Refining a nanobody against a SpoVG family protein

Target, a SpoVG family protein from Eubacteriales: MLLLVKNKNGELETRDMLDIDFNMKVEHIGKNQFVLRINKSLVYPDTFPTREAAQDQMLAIVDMRNQLEQEALGW

Starting nanobody, numbered sequentially along the chain: QVQLVESGGGLVQAGGSLRLSCAASGLRFSSLTMGWFRQAPGKEREFVAAISWRGSTDYADSVKGRFTISRDNSKNTQYLQMNSLKPEDTAVYYCAASVVFQPVGSELYGYWGQGTQVTVSS

Predicted complex (target, then binder):
């Protein structure tokens, strides 16, 4: 399963979700503009109008990654 | 446990209409992009439509102007209104969900339903 991310140059990339080193945080970048950082190099490619919306998206990503990890391990 | 359940499939005459529903449970529905794929016998699964959590939509060229995707976050349900149906629309239709904002390819979807049959007869 692939995740669409934006790199340091603002370019869209796909990465396998199980290969990403996730270190996520929500960053405030302007009035009603929040970005979800995936790690030092990557951000989620869309912005959010509130911190809560970005946090909800982060949790949705965590849920899907946990599901994929369980499936990969045969749990 | 995550579950996507399609309904509304069936047999319809060409030129007719159907409305598919996909009810989601165990998901953060309002943070997901919802999509529809279809697969006819002997063919690869193909993208039909998607609707992001912001309500932006995307459609395969073969269905533009005939199909409309929508969502109701209060019911954790997405819909596919299919009008002007053609025999070529005959397929199993799959509900899918993604954490990706604009996912076209099936490899960008992490949750899948069991599918519902749509059959369009002459």
């Amino acid at each position: 399963m692939l995740l669409l991310v934006k790199n340091k140059n603002g370019e869209l990339e796909t990465r396998d979700m199980l290969d990403i080193d996730f270190n996520m945080k929500v960053e405030h970048i302007g009035k009603n503009q929040f970005v979800l950082r995936i790690n030092k190099s990557l951000v989620y490619p869309d912005t959010f109008p509130t911190r809560e919306a970005a946090q909800d998206q982060m949790l949705a990503i965590v849920d899907m990654r946990n599901q994929l990890e369980q499936e990969a391990l045969g749990w | 446990q995550v579950q996507l359940v399609e309904s509304g499939g069936g047999l319809v005459q060409a030129g007719g209409s159907l409305r598919l529903s996909c009810a989601a449970s165990g998901l953060r529905f309002s943070s997901l992009t919802m999509g529809w794929f279809r697969q006819a016998p002997g063919k690869e699964r193909e993208f039909v439509a998607a609707i992001s959590w912001r309500g932006s939509t995307d459609y395969a060229d073969s269905v533009k102007g005939r199909f409309t995707i929508s969502r109701d976050n209060s019911k954790n349900t997405q819909y596919l209104q299919m009008n002007s149906l053609k025999p070529e629309d005959t397929a199993v239709y799959y509900c899918a969900a993604s954490v990706v904002f604009q996912p076209v390819g099936s490899e960008l979807y992490g949750y899948w339903g069991q599918g519902t049959q749509v059959t369009v007869s002459s």

All structures and outcomes here are computed predictions, not measurements.

Q: Binder W53, in CDR2, rests against target Y44, F48 and Q57. What does W53Y do?

A: Predicted binding is stronger. Tyrosine keeps the contacts with F48 and Q57 and hydrogen-bonds to Y44 and D46. A ring with a hydroxyl probably suits this partly aromatic, partly polar patch. This design becomes the parent, the running best on which the next step builds.

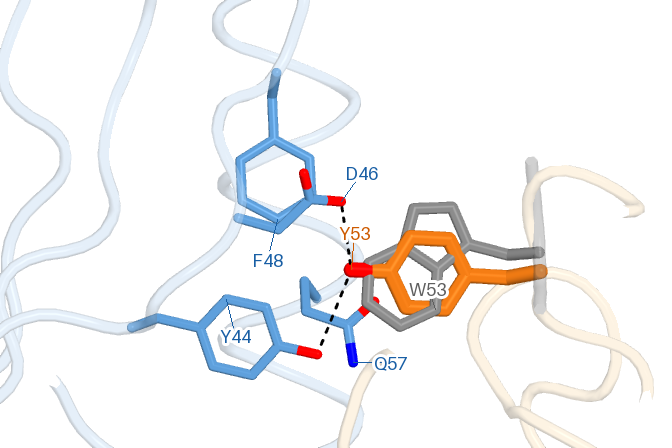
W53Y with target Y44, D46, F48 and Q57; old side chains are gray, new ones orange and target residues blue. Here and below, any dashes link polar atoms that lie close in one sampled model; a bond that most other predictions lack is treated as absent in the text.

Q: In CDR3, S98 grazes target M1 and M64, while E107 lies against target L2, hydrogen-bonded backbone to backbone. How do S98D and E107G fare together?

A: They are predicted to destabilize the complex greatly, leaving no reliable binding geometry. Aspartate may be uncomfortable near the methionines, or glycine may loosen the backbone pairing.

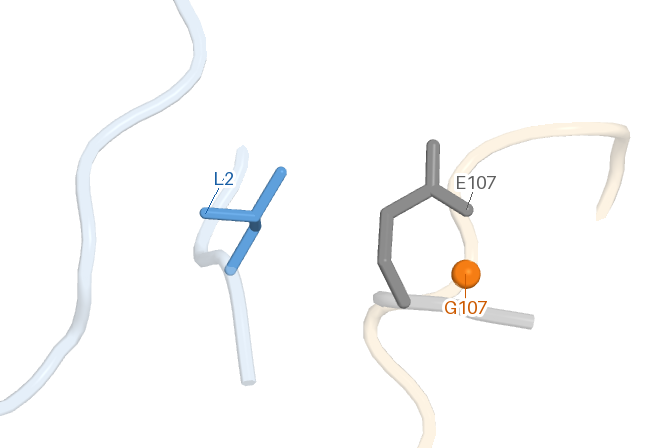
E107G near target L2, overlaid on the parent's pose.

Q: Neither L32 in CDR1 nor Q102 in CDR3 touches the target consistently. What follows from L32M with Q102F?

A: The pair outperforms the parent in silico, and both are carried forward. M32 brushes target A60 and M64, while F102 finds no lasting partner. These slight contacts do little to explain the gain, and neither substitution can be credited alone.

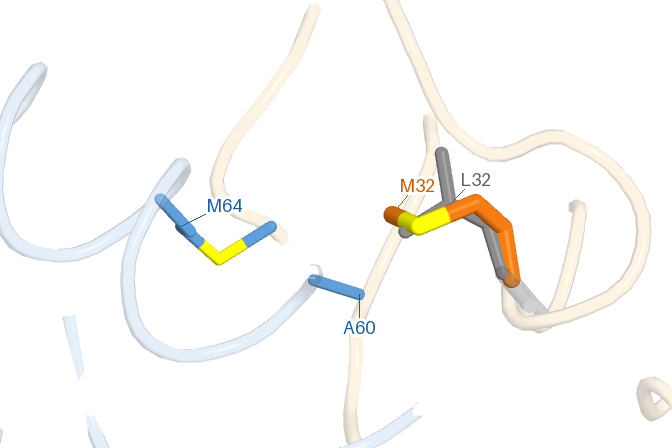
L32M with target A60 and M64.

Q: S31 in CDR1 leans on target Q57 and hydrogen-bonds to it through the backbone; V100 in CDR3 sits against target L3 and L4. What about S31I with V100T?

A: Predicted binding is much weaker. I31 meets D56 and A60 instead of Q57. T100 keeps L4 and bonds to its backbone but loses L3, and binder Y53 no longer nestles against Y44 and Q57. The new hydrogen bond apparently cannot repay these losses.

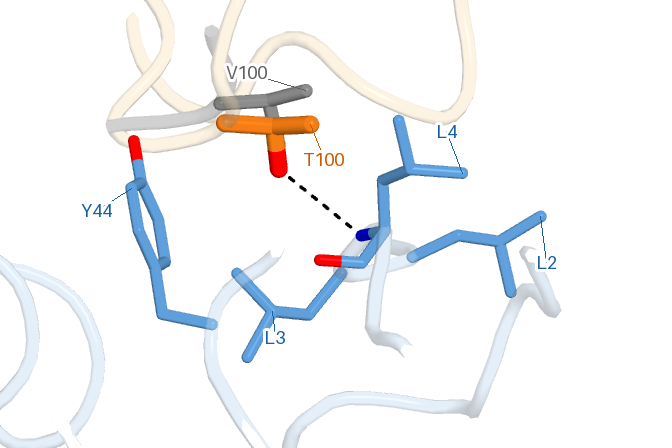
V100T with target L2, L3, L4 and Y44.

Q: Binder Y53 hydrogen-bonds to target Y44 and D46 and also touches F48 and Q57. What happens with Y53K?

A: It is predicted to be very harmful, and the nanobody cannot be placed with confidence. Lysine could in principle pair with D46, but its flexible chain is probably a poor replacement for a flat ring.

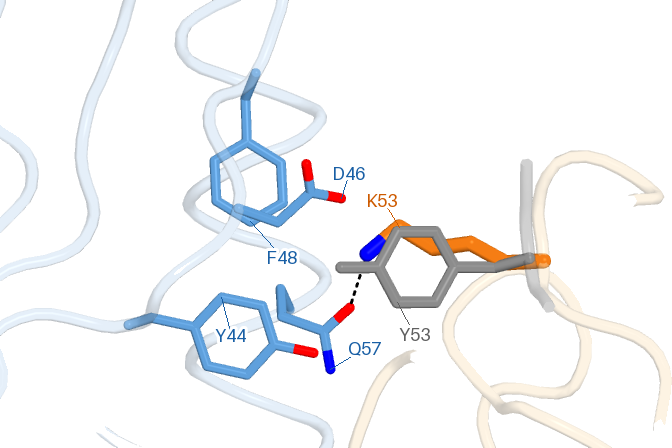
Y53K with target Y44, D46, F48 and Q57.

Q: R54 in CDR2 forms a salt bridge with target D46 and bonds to the T47 backbone. V99 in CDR3 fits against target A60, I61 and M64, with backbone hydrogen bonds to Y44 and Q57. How does R54S with V99L compare?

A: It underperforms badly in silico, with no dependable pose. Serine cannot make the salt bridge, and leucine may crowd the target helix; either could be responsible.

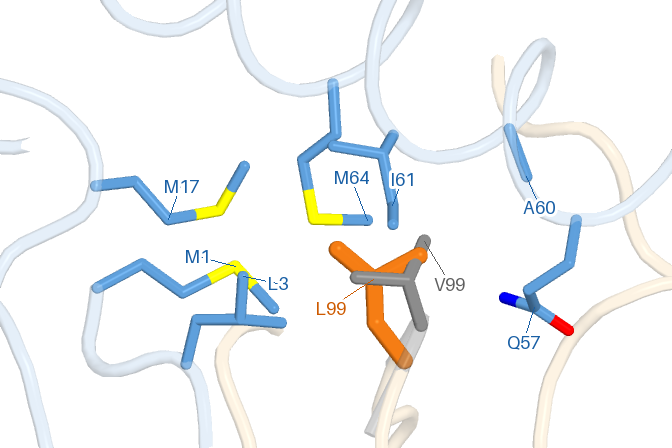
V99L with target M1, L3, M17, Q57, A60, I61 and M64.

Q: Binder Y53 engages target Y44, D46, F48 and Q57. Y111 in CDR3 lies along target M64 and Q67 and bonds to the M64 backbone. What do Y53M and Y111N do?

A: Predicted binding falls sharply. M53 only skims Y44 and Q57, and N111 is left with a hydrogen bond to Q67. Both sites lose a broad ring and its hydroxyl, which likely explains the drop.

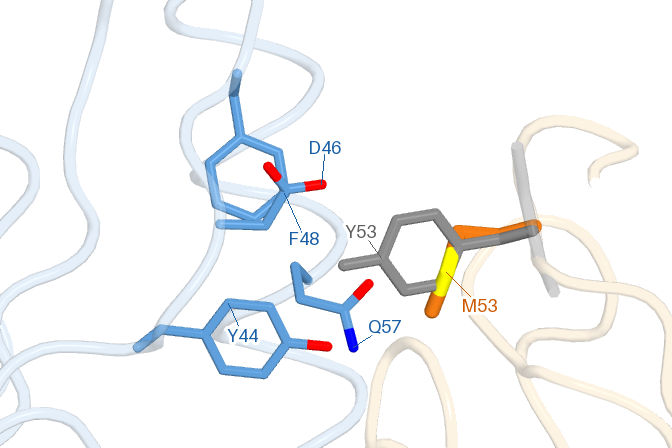
Y53M with target Y44, D46, F48 and Q57.

Q: Binder S31 sits against target Q57, and F102 has no regular partner. What is the effect of S31F with F102P?

A: The pair is predicted to be highly destabilizing, and the docking becomes uncertain. Phenylalanine may be too large beside the helix, or proline may distort CDR3.

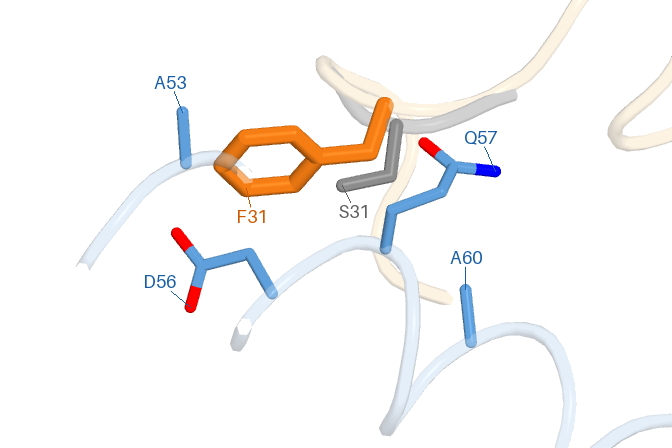
S31F near target A53, D56, Q57 and A60, overlaid on the parent's pose.

Q: From the same parent, with S31 on target Q57 and F102 unengaged, what about S31F with F102G?

A: Again predicted binding is far weaker, with no trustworthy pose. The shared S31F is the natural suspect, but both variants also remove F102, which could matter to the loop's shape.

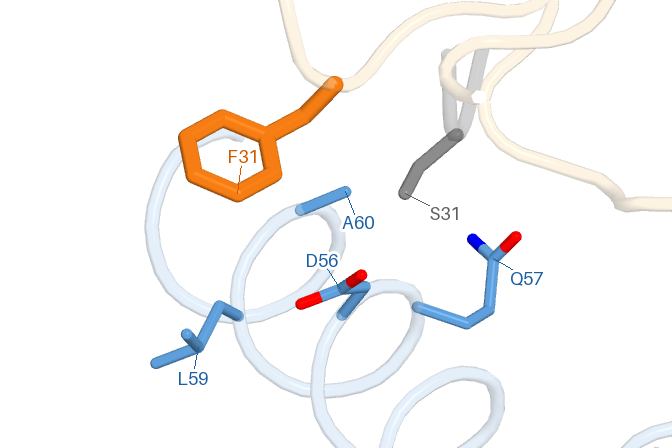
S31F with target D56, Q57, L59 and A60.

Q: Binder V100 contacts L3 and L4 on a target strand. What does V100I alone do?

A: It underperforms the parent in silico, though less severely than the other losing steps so far. Isoleucine touches the same leucines, so the contacts do not explain the loss. The site may simply fit valine more closely.

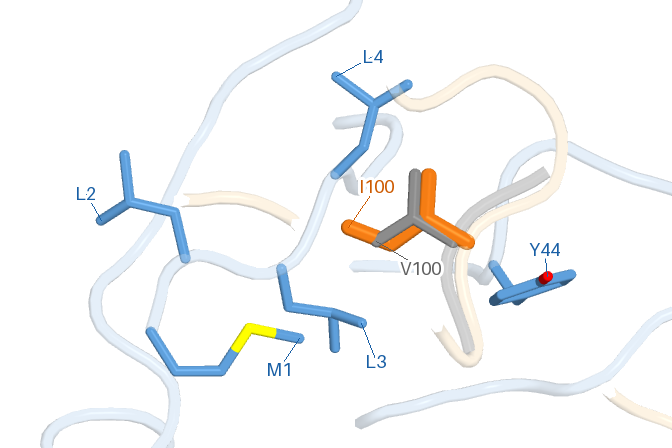
V100I with target M1, L2, L3, L4 and Y44.

Q: Binder S98 lightly touches target M64. F101 in CDR3 rests on target D46 and makes a backbone hydrogen bond to Y44. How do S98N and F101N fare?

A: Together they are predicted to be very harmful, and no convincing complex emerges. Losing the ring may unsettle the backbone bond, or asparagine may need more room than position 98 offers.

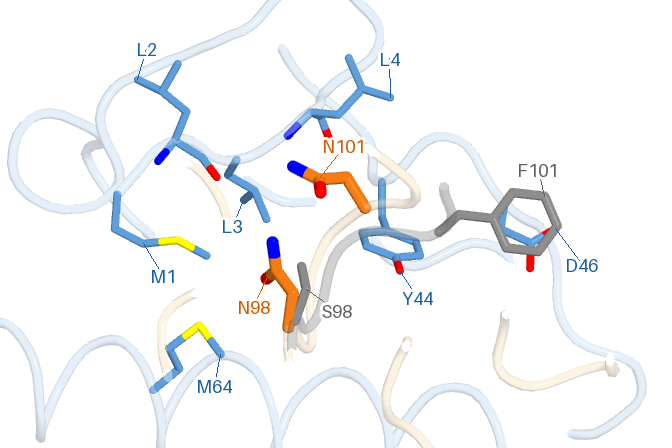
F101N and S98N near target M1 to L4, Y44, D46 and M64, overlaid on the parent's pose.

Q: Binder S31 meets target Q57, and Y111 meets target M64 and Q67. What comes of S31D with Y111P?

A: Predicted binding is much weaker, and the pose is unresolved. Aspartate would bring negative charge near target D56, while proline removes the tyrosine's ring and hydroxyl. Either is a plausible cause.

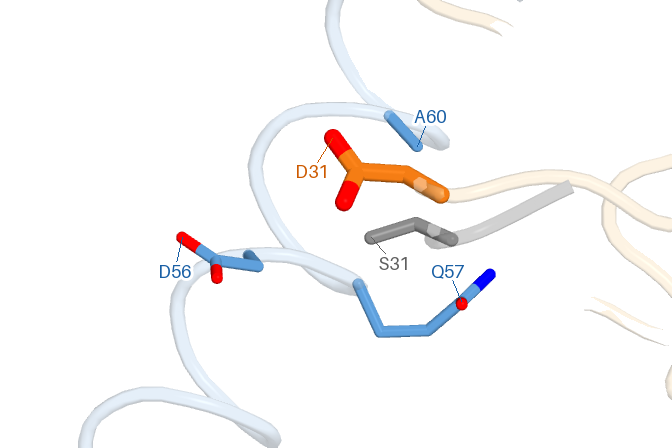
S31D with target D56, Q57 and A60.

Q: A97, at the base of CDR3, just reaches target M64, and E107 pairs with the backbone of target L2. What about A97K with E107L?

A: The variant falls far below the parent in silico and has no credible placement. Leucine could still make a backbone bond, so suspicion falls on lysine's bulk and charge, although glutamate's side chain may also matter.

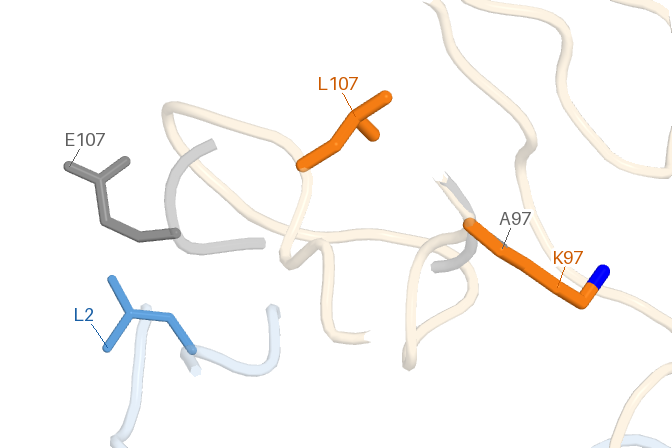
E107L and A97K near target L2, overlaid on the parent's pose.

Q: Binder Y53 occupies the target patch of Y44, D46, F48 and Q57, and L108 in CDR3 touches target L2. What do Y53N and L108F do together?

A: They are predicted to destabilize the complex severely. F108 spreads over L2, L3 and T14, and binder F101 gains contact with Y44, but N53 has only a hydrogen bond to Q57. The lost tyrosine probably outweighs the additions, in line with Y53K.

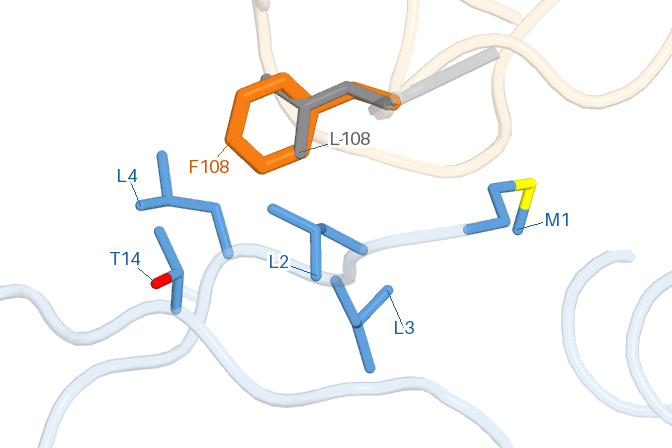
L108F with target M1, L2, L3, L4 and T14.

Q: P103 in CDR3 has no persistent target contact, and L108 touches target L2. How does P103A with L108F compare?

A: The pair is predicted to be helpful and joins the parent. F108 covers L2 and T14, while A103 stays unengaged. The larger ring may cover the target's strands better, though removing proline could help the loop too. This also points to Y53N as the problem in the previous step.

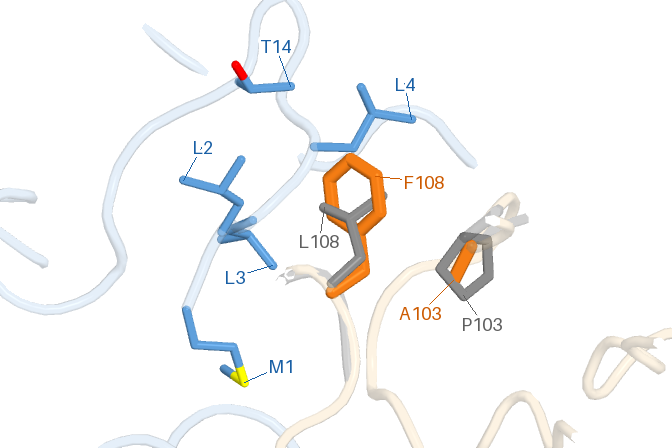
L108F and P103A with target M1, L2, L3, L4 and T14.

Q: Binder S31 bonds to target Q57, and R54 to target D46 and T47. What is the result of S31Y with R54F?

A: Predicted binding drops steeply, and the model cannot settle on a pose. The salt bridge becomes impossible and a bulky ring again replaces the small serine, so both substitutions are suspect.

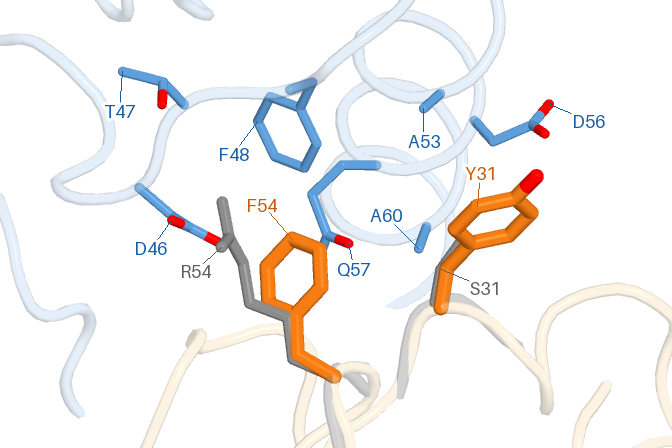
S31Y and R54F near target D46, T47, F48, A53, D56, Q57 and A60, overlaid on the parent's pose.

Q: G110 in CDR3 makes glancing contact with target M1 and M64. What does G110S do?

A: It is predicted to be very harmful, even though serine presses more fully against both methionines. More contact need not mean a better fit: there may be no room for a side chain, or the loop may need a backbone shape that favors glycine.

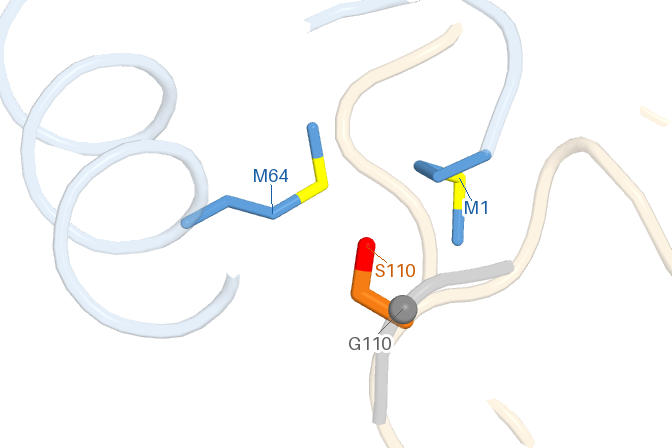
G110S with target M1 and M64.

Q: R28 in CDR1 lies across target L59 and A60 and forms a salt bridge with D63. What happens with R28G?

A: Predicted binding is far weaker. Glycine holds none of these contacts. Arginine likely serves twice, covering nonpolar helix surface with its long stem and pairing with the acid at its tip.

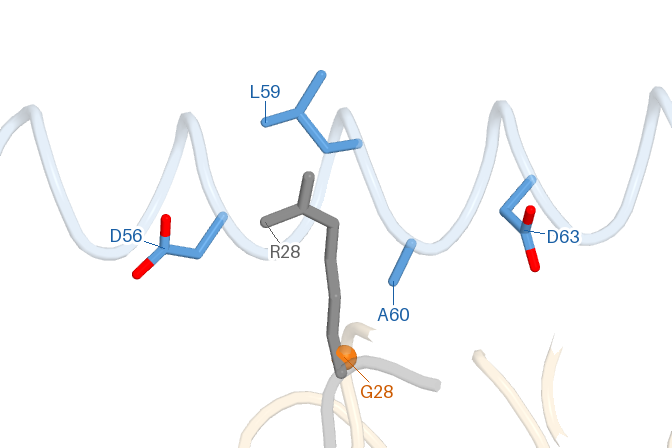
R28G with target D56, L59, A60 and D63.

Q: Binder S98 and G110 both graze target M64, and G110 also grazes M1. What about S98Y with G110L?

A: The pair underperforms heavily in silico, with no well-defined complex. Since even serine is unfavorable at 110, leucine there may be enough, and tyrosine at 98 could add crowding.

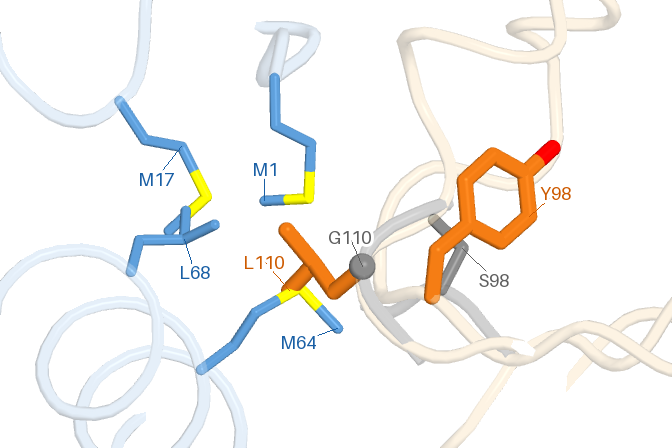
G110L and S98Y near target M1, M17, M64 and L68, overlaid on the parent's pose.

The best design overall carries L32M, W53Y, Q102F, P103A and L108F. It far outperforms the starting nanobody in silico, and its interface is modelled with confidence.

Final sequence: QVQLVESGGGLVQAGGSLRLSCAASGLRFSSMTMGWFRQAPGKEREFVAAISYRGSTDYADSVKGRFTISRDNSKNTQYLQMNSLKPEDTAVYYCAASVVFFAVGSEFYGYWGQGTQVTVSS

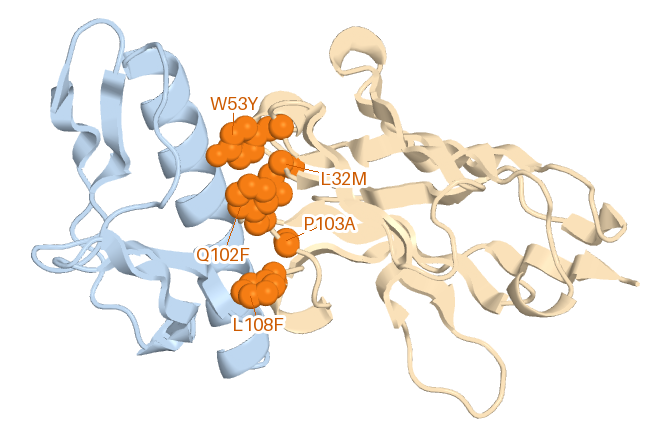
The final complex, with the target pale blue, the binder pale orange and side chains that differ from the start as orange spheres.

The predictions favor a binder that spans the target's helix, its Y44 to F48 loop and its first strand. At the loop, they favor tyrosine at binder position 53, offering both a ring and hydrogen bonds, with R54 paired to target D46 and F101 alongside. On the helix, binder R28 pairs with D63, S31 meets Q57, V99 fits against A60, I61 and M64, and Y111 covers M64 and Q67. At the strands, the preferred arrangement has binder V100 on L3 and L4, the E107 backbone bonded to L2, and F108 over L2 and T14.

Single substitutions argue against nonaromatic lysine at 53, removing the arginine at 28, and enlarging V100 or G110. Larger residues at binder positions 31, 97, 98 and 99, and the loss of R54, F101, E107 or Y111, also look risky, but these appear only in pairs, so the blame is less certain.